Minibinder design against a peptidase inhibitor family I36 protein

The target is a peptidase inhibitor family I36 protein from Amycolatopsis.

Target sequence: MISVALTTAAVGTALTFAASPAFAVGSCASGNFCLFENNDFNRGNTNHWLDLRADDYDLRNNYWYDGNGNQTDDSIDNETSSVKNRIGCNVMLYQDVGGTGAKTKSISNTDDGFLANNAIGDNRLSAVDICTKD

Starting binder sequence: QSLPEFMQTPEYNRRLGEYMMAQARLRTGGGDDENDPDVYELLSEAEKEEIFQQLLAMLAAELAAQ

Backbone model:
């Protein structure tokens, strides 16, 4: 029983299934680019998340959802520490609103548990280009 | 302060990132140059969970000592 749940988490998509409560810590359902406020996909921490499906060049007016699926009044701008890419294409992450400044490419079907290791840096994400041509 | 309460703080998030990355470097022999791939992604989910439980034990001990 317990090992089955841990095995599901080990595939790098958080606690899916079987299949995934949409609000499980670190989950990222197919078809989404998933943002997590905290390192390692919110492991053991407040579950603040946002799933994106389209370009957003101004994250200042986007707000975290909590572990109950309620939208908070906490803006996600400059607060993302980790991401999961399940959108089926590459995504470009930009430091500045409008898609400028330091950037980091998230490869399709990969995870990045610590944006601090990337050119964009921790808590610096302000724009996202889904299915980037770059 | 209880461990569950501490885990909801920004300091916990900093401790989590610091510890998990340090352990990933130790377990993979990493710590190479800045262009190395993210060594954390080389760990299995079971290894990540093991490291996480070690961190929780450390934090619990630190909080109990206060």
């Amino acid at each position: 029983m317990i090992s089955v749940a841990l095995t599901t988490a080990a595939v790098g998509t958080a606690l899916t299934f079987a299949a995934s409560p949409a609000f499980a810590v670190g989950s990222c359902a197919s078809g989404n680019f998933c943002l997590f406020e905290n390192n390692d996909f919110n492991r053991g921490n407040t579950n603040h998340w946002l799933d994106l499906r389209a370009d957003d060049y101004d994250l200042r007016n986007n707000y975290w959802y909590d572990g109950n699926g309620n939208q908070t009044d906490d803006s996600i701008d400059n607060e993302t520490s980790s991401v999961k890419n399940r959108i089926g294409c590459n995504v470009m992450l930009y430091q500045d609103v409008g898609g400028t400044g330091a950037k980091t490419k998230s490869i399709s079907n990969t995870d990045d548990g610590f944006l601090a290791n990337n050119a964009i840096g921790d808590n610096r994400l302000s724009a996202v280009d889904i299915c980037t041509k770059d | 302060q209880s461990l569950p309460e501490f885990m909801q703080t920004p300091e916990y998030n900093r401790r989590l990132g610091e510890y998990m990355m340090a352990q990933a470097r130790l377990r993979t022999g990493g710590g190479d140059d800045e262009n190395d791939p993210d060594v954390y992604e080389l760990l299995s989910e079971a290894e990540k969970e093991e490291i996480f439980q070690q961190l929780l034990a450390m934090l619990a001990a630190e909080l109990a000592a206060q």

All structures and binding outcomes here are computed predictions, not measurements.

With leucine 16 to glutamate, glutamate 41 to asparagine, glutamate 45 to aspartate and lysine 48 to arginine, the binder is expected to bind less tightly. In the starting design, Leu16 rests against target Asn39, Glu41 lies against target Asp111, and Glu45 in helix 3 forms a salt bridge with target Arg43. A shorter acid may reach that arginine poorly, but the mutant cannot be placed reliably. The starting design remains the current lead.

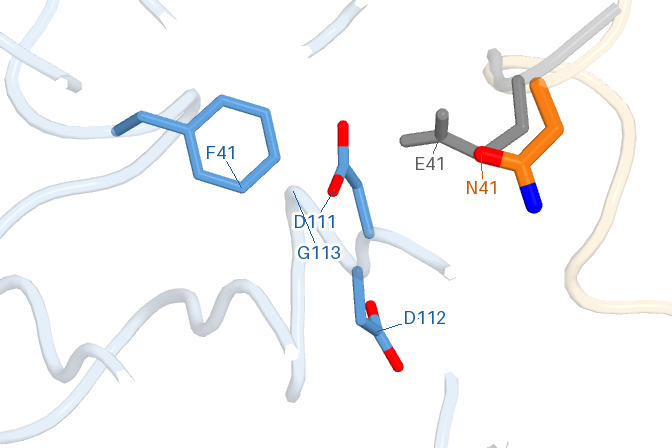
Glutamate 41 to asparagine is overlaid on the earlier pose near target Asp111 and Asp112, with the old side chain gray, the new one orange and target residues blue. Each close-up shows one of several predicted models, with close polar atoms joined by dashes; a bond that most other predictions lack is treated as absent in the text.

Following leucine 16 to lysine and aspartate 36 to glutamine, predicted binding is greatly reduced, and the pair is dropped. Of the original binder residues, only Leu16 in helix 2 has a steady partner, target Asn39. The mutant has no dependable pose, and the contacts do not explain the loss.

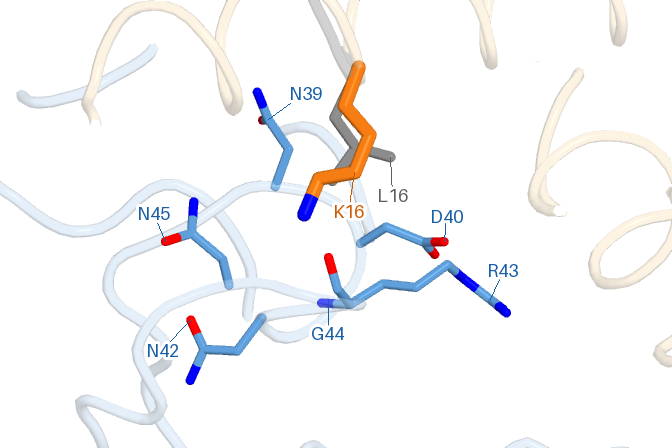
Leucine 16 to lysine is overlaid on the earlier pose near target Asn39, Arg43 and Asn45.

Changing tyrosine 40 to asparagine and phenylalanine 52 to tyrosine is worth a look, because it impairs modelled binding. The binder's loop residue Tyr40 hydrogen-bonds to target Asp40 and leans on target Phe114, while its Phe52 lies against target Arg43. Asparagine probably cannot cover the same surface as a ring, though the mutant's placement is uncertain and either mutation could be responsible. Neither is kept.

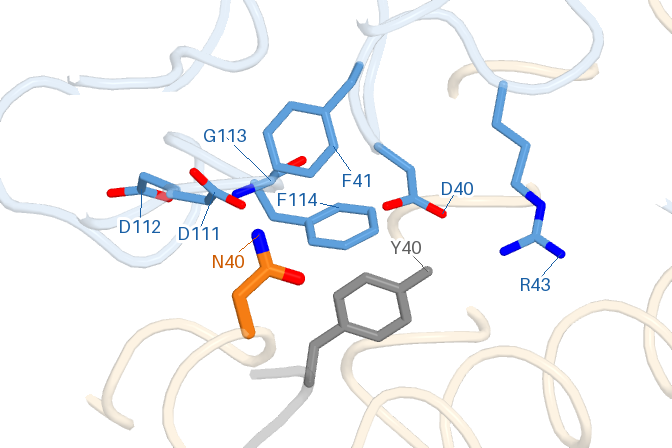
Tyrosine 40 to asparagine is shown with target Asp40 and Phe114.

With methionine 21 to tryptophan and phenylalanine 52 to aspartate in place, the binder is predicted to bind far worse, so the current lead stands. Binder Met21 normally meets target Phe114, where tryptophan may be too bulky. Aspartate could complement target Arg43 in charge, but it gives up the flat face of binder Phe52. Without a credible pose, both explanations are inferences.

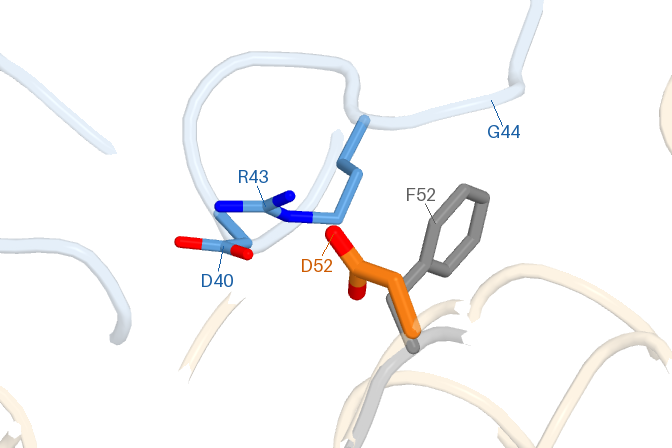
Phenylalanine 52 to aspartate is overlaid on the earlier pose near target Arg43 and Gly44.

Judged against the current lead, proline 10 to lysine, glutamine 23 to glutamate, glutamate 34 to proline and aspartate 38 to serine confer improved predicted binding. Lys10 in helix 2 makes a salt bridge with target Glu79, where proline had no steady partner. In the binder's loop, Ser38 removes a negative charge near target Asp112 and grazes target Phe114 and Asn117, while Pro34 brushes target Asn117 and Asn118. Position 23 has no lasting contact before or after. Better charge matching to an acidic surface is a plausible cause, though no mutation is isolated. This mutant becomes the current lead.

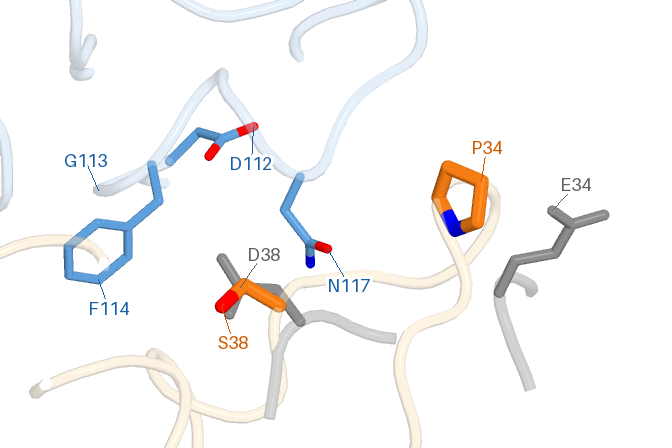
Aspartate 38 to serine and glutamate 34 to proline are shown with target Asp112, Phe114 and Asn117.

In the predictions, glutamine 8 to serine with aspartate 32 to tyrosine appears to compromise binding severely. Gln8 in helix 1 hydrogen-bonds to both the backbone and side chain of target Thr46, whereas binder Asp32 has no regular contact. Serine may be too short to keep those bonds, but the mutant's position is unresolved. Both mutations are discarded.

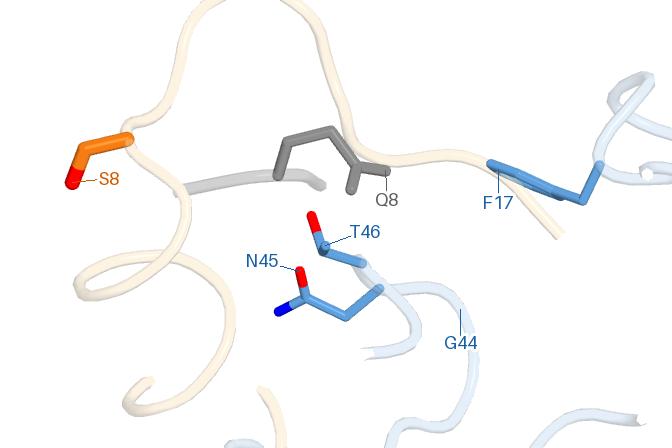
Glutamine 8 to serine is overlaid on the earlier pose near target Asn45 and Thr46.

With lysine 10 to proline, leucine 16 to methionine, serine 38 to aspartate and glutamate 49 to aspartate, the binder is expected to bind much less tightly. The two reversions remove the partner of target Glu79 and restore an acid that sat near target Asp112. Shortening binder Glu49 may also strain its salt bridge with target Arg43. No reliable complex emerges, the effects cannot be separated, and the current lead stays.

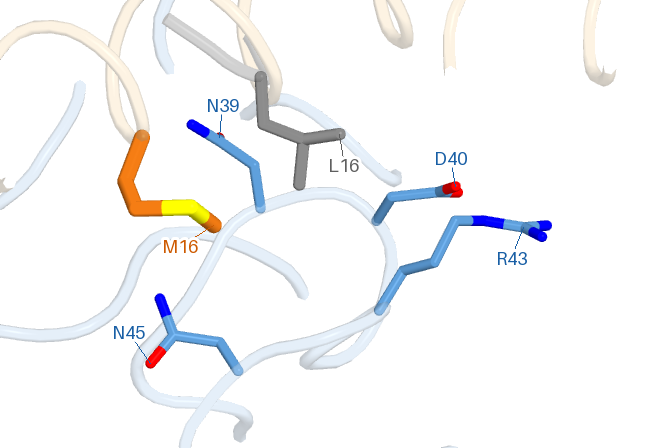
Leucine 16 to methionine is overlaid on the earlier pose near target Asn39 and Arg43.

Following threonine 9 to glutamine and lysine 10 to arginine, computed binding is sharply reduced, and neither is retained. Binder Thr9 only skims target Asn45, and arginine preserves the charge that pairs with target Glu79. These contacts do not account for so large a loss, and the mutant offers no trustworthy pose.

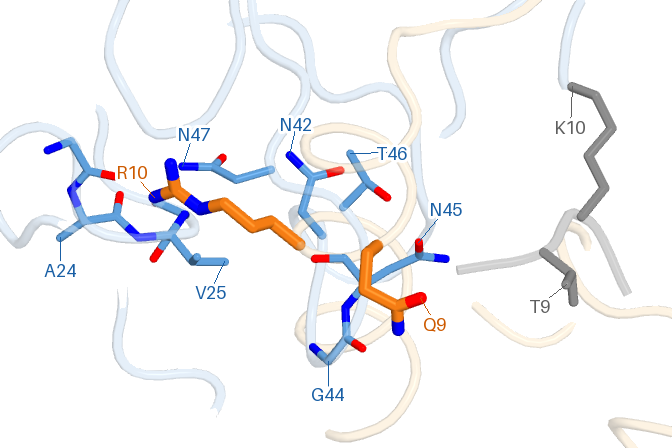
Lysine 10 to arginine and threonine 9 to glutamine are overlaid on the earlier pose near target Asn45 and Thr46.

Pairing methionine 21 to tryptophan with tyrosine 40 to lysine deserves a look, because it strongly impairs predicted binding. Both original side chains press against target Phe114, so the pair may disrupt the packing around that ring, although the new arrangement is unclear. Tryptophan 21 has now featured in two poor mutants, but never alone. The current lead is unchanged.

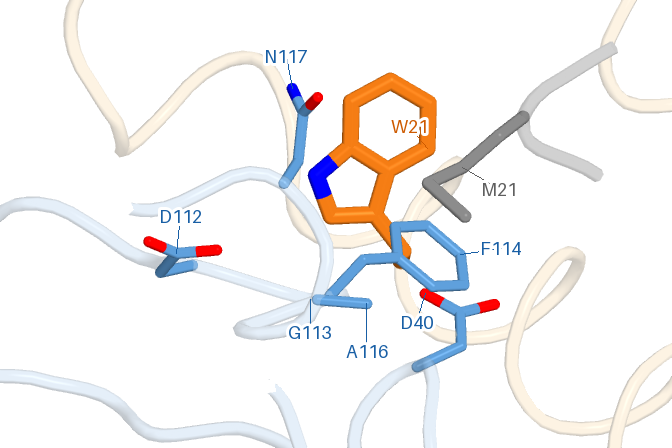
Methionine 21 to tryptophan is overlaid on the earlier pose near target Phe114 and Asn117.

With glycine 17 to leucine, methionine 20 to histidine, aspartate 32 to glutamine and glutamate 41 to lysine in place, modelled binding is far worse, and the set is dropped. Binder Glu41 sits near target Asp40 and Asp111, which makes lysine look attractive, but it also hydrogen-bonds to the backbone of target Gly113. Losing that bond could matter, as could crowding target Phe114 beside binder positions 17 and 20. The mutant's placement is too uncertain to tell.

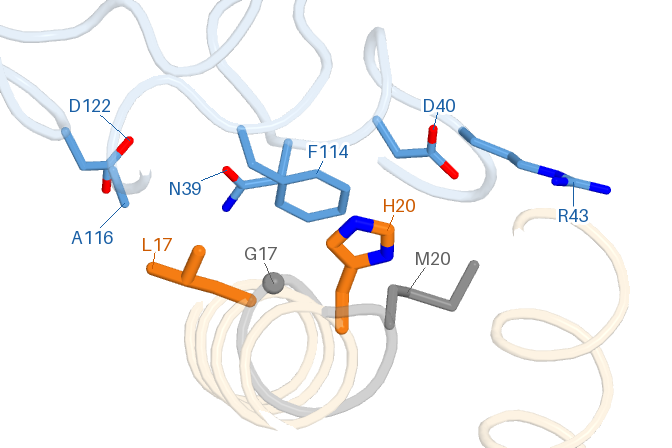
Glycine 17 to leucine and methionine 20 to histidine are shown with target Asn39, Asp40 and Phe114.

Against the current lead, tyrosine 12 to phenylalanine and leucine 16 to lysine confer better predicted binding, and both are carried forward. Binder Phe12 still touches target Asn45 but loses tyrosine's hydrogen bond to the backbone of target Arg43. Binder Lys16 keeps the packing against target Asn39 and adds hydrogen bonds to target Asn45 and the backbones of target Asn39 and Arg43. Elsewhere, binder Phe52 gains contact with target Gly44, while binder Gln8 lets go of target Asn45 and the Thr46 backbone.

Lysine's long chain and amino group suit a loop offering carbonyl oxygens. Since it fared poorly in an earlier mutant, context seems to matter: removing the tyrosine hydroxyl may free the target's Arg43 backbone for it.

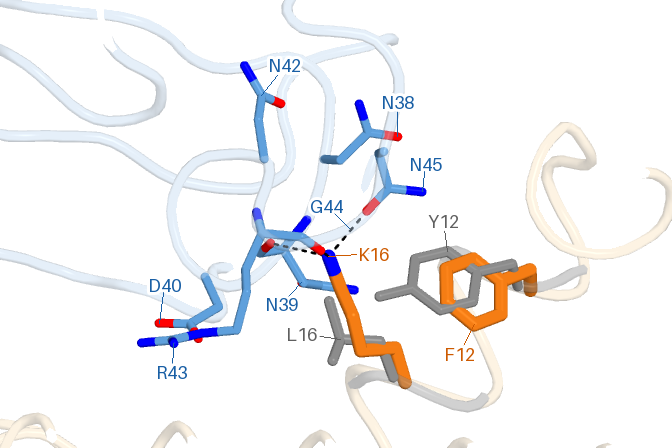
Leucine 16 to lysine and tyrosine 12 to phenylalanine are shown with target Asn39, Arg43 and Asn45.

As modelled, methionine 7 to glutamine, glutamate 41 to asparagine, glutamate 45 to glycine and lysine 48 to glutamine appear to weaken binding greatly, and none is kept. Glycine removes a salt bridge to target Arg43 and may loosen helix 3, while glutamine may replace binder Met7 poorly against target Gly44. The mutant has no settled pose to support either reading.

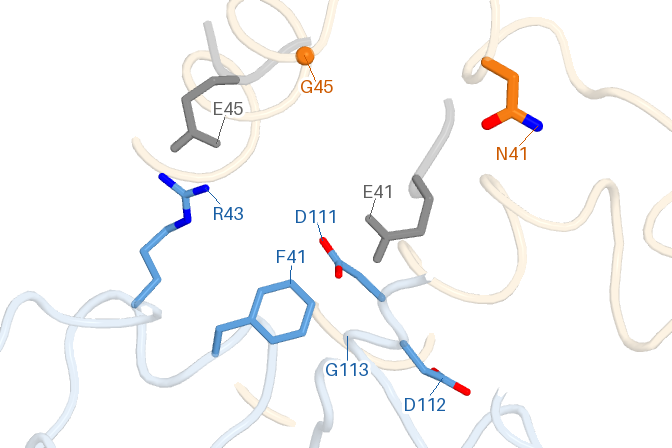
Glutamate 41 to asparagine and glutamate 45 to glycine are overlaid on the earlier pose near target Arg43 and Asp111.

With asparagine 13 to tyrosine and proline 34 to glutamine, the binder is expected to bind far less tightly, so the current lead holds. Binder Asn13 nestles against target Asn38 and hydrogen-bonds to target Asn39 and Ser81, a network that a large ring would probably disturb. Replacing binder Pro34, which rests on target Asn118, may also slacken the loop. The new contacts cannot be assigned reliably.

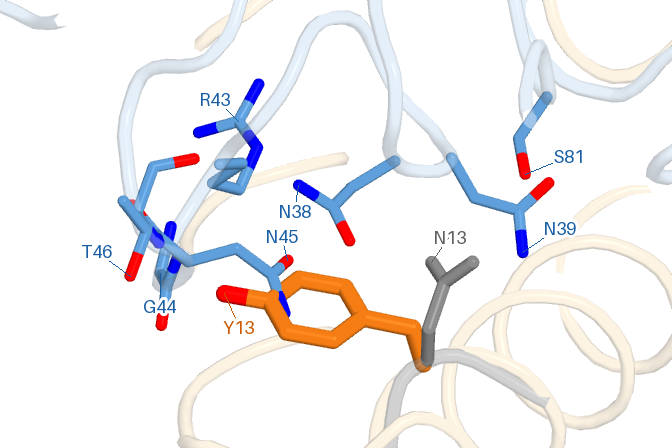
Asparagine 13 to tyrosine is overlaid on the earlier pose near target Asn38, Asn39 and Ser81.

Following leucine 26 to glutamate and aspartate 36 to glutamine, predicted binding is greatly enhanced, and this mutant becomes the current lead. Neither original residue has a steady target contact, nor does Glu26, but the backbone of binder Gln36 now hydrogen-bonds to target Asn117 and Asn118. The binder's Asp33 backbone also bonds to target Asn117, its Pro37 meets target Asp112, and its Met20 reaches target Asp40. Shedding a loop charge may let the loop seat more closely, though Glu26 could contribute indirectly. Lys16 and Gln36, a very poor pair in the starting design, now coexist in an improved one.

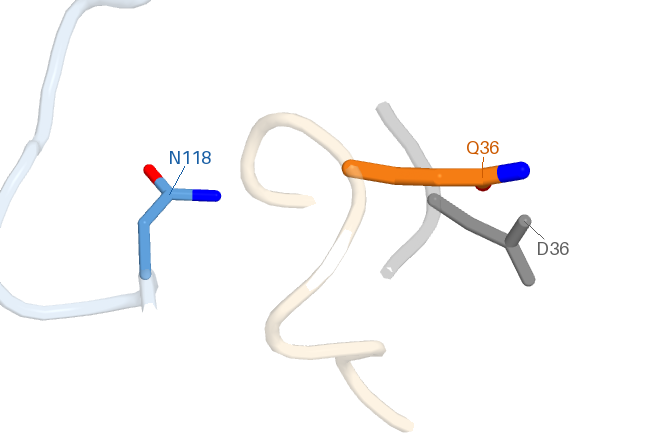
Aspartate 36 to glutamine is shown with target Asn118.

Combining methionine 7 to serine with glutamine 8 to histidine merits attention, because it badly impairs computed binding. Binder His8 keeps a hydrogen bond to target Thr46 and lies against it, and the backbone of binder Ser7 gains one to target Asn45. Methionine's packing against target Gly44 disappears, however, and the new contacts may not compensate. Both mutations are set aside.

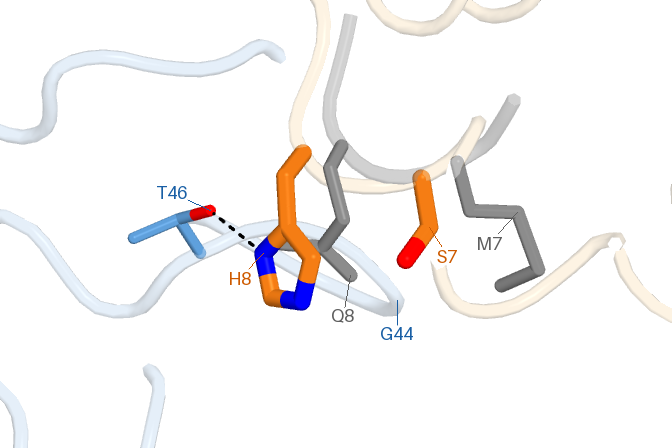
Methionine 7 to serine and glutamine 8 to histidine are shown with target Gly44 and Thr46.

By prediction, phenylalanine 12 to histidine, methionine 21 to tyrosine, glutamine 36 to histidine and serine 38 to threonine appear to compromise binding heavily, and none is adopted. Binder His12 hydrogen-bonds to target Asn45, and binder Tyr21 retains target Phe114. Yet binder positions 21, 32, 33, 36 and 38 all lose contacts with target Asn117, and positions 34 and 36 lose backbone bonds to target Asn118. The loop's weakened grip is the likely cause, though it cannot be traced to one mutation.

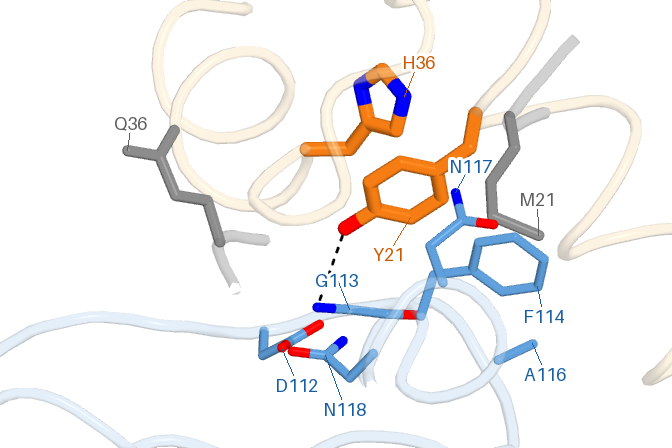
Methionine 21 to tyrosine and glutamine 36 to histidine are shown with target Phe114, Asn117 and Asn118.

The best design is the current lead, which differs from the start by Lys10, Phe12, Lys16, Glu23, Glu26, Pro34, Gln36 and Ser38. Its interface is confidently modelled, and it is predicted to bind far better than the starting design.

Final binder sequence: QSLPEFMQTKEFNRRKGEYMMAEARERTGGGDDPNQPSVYELLSEAEKEEIFQQLLAMLAAELAAQ

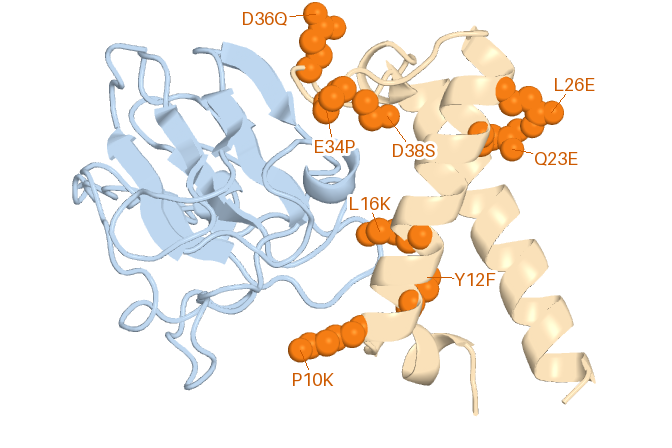
The final complex shows the target in pale blue, the binder in pale orange and side chains that differ from the start as orange spheres.

Along the target loop from Asn38 to Thr46, the predictions favor hydrogen-bonding side chains at binder Gln8, Asn13 and Lys16, supported by nonpolar packing from Met7, Phe12 and Phe52. They favor matched charges, with binder Lys10 facing target Glu79 and binder Glu45 and Glu49 facing target Arg43. Around target Phe114 they favor the binder's flexible Met20 and Met21 and aromatic Tyr40. At target Asn117 and Asn118 they favor a less acidic binder loop, carrying Pro34, Gln36 and Ser38, that bonds through its backbone.

The predictions disfavor mutants that put large rings at binder positions 13 or 21, shorten the acids facing target Arg43, remove the rings at positions 40 or 52, or replace Met7 or Gln8. All these preferences come from combined mutations, and the same substitutions can fare very differently as their neighbors change.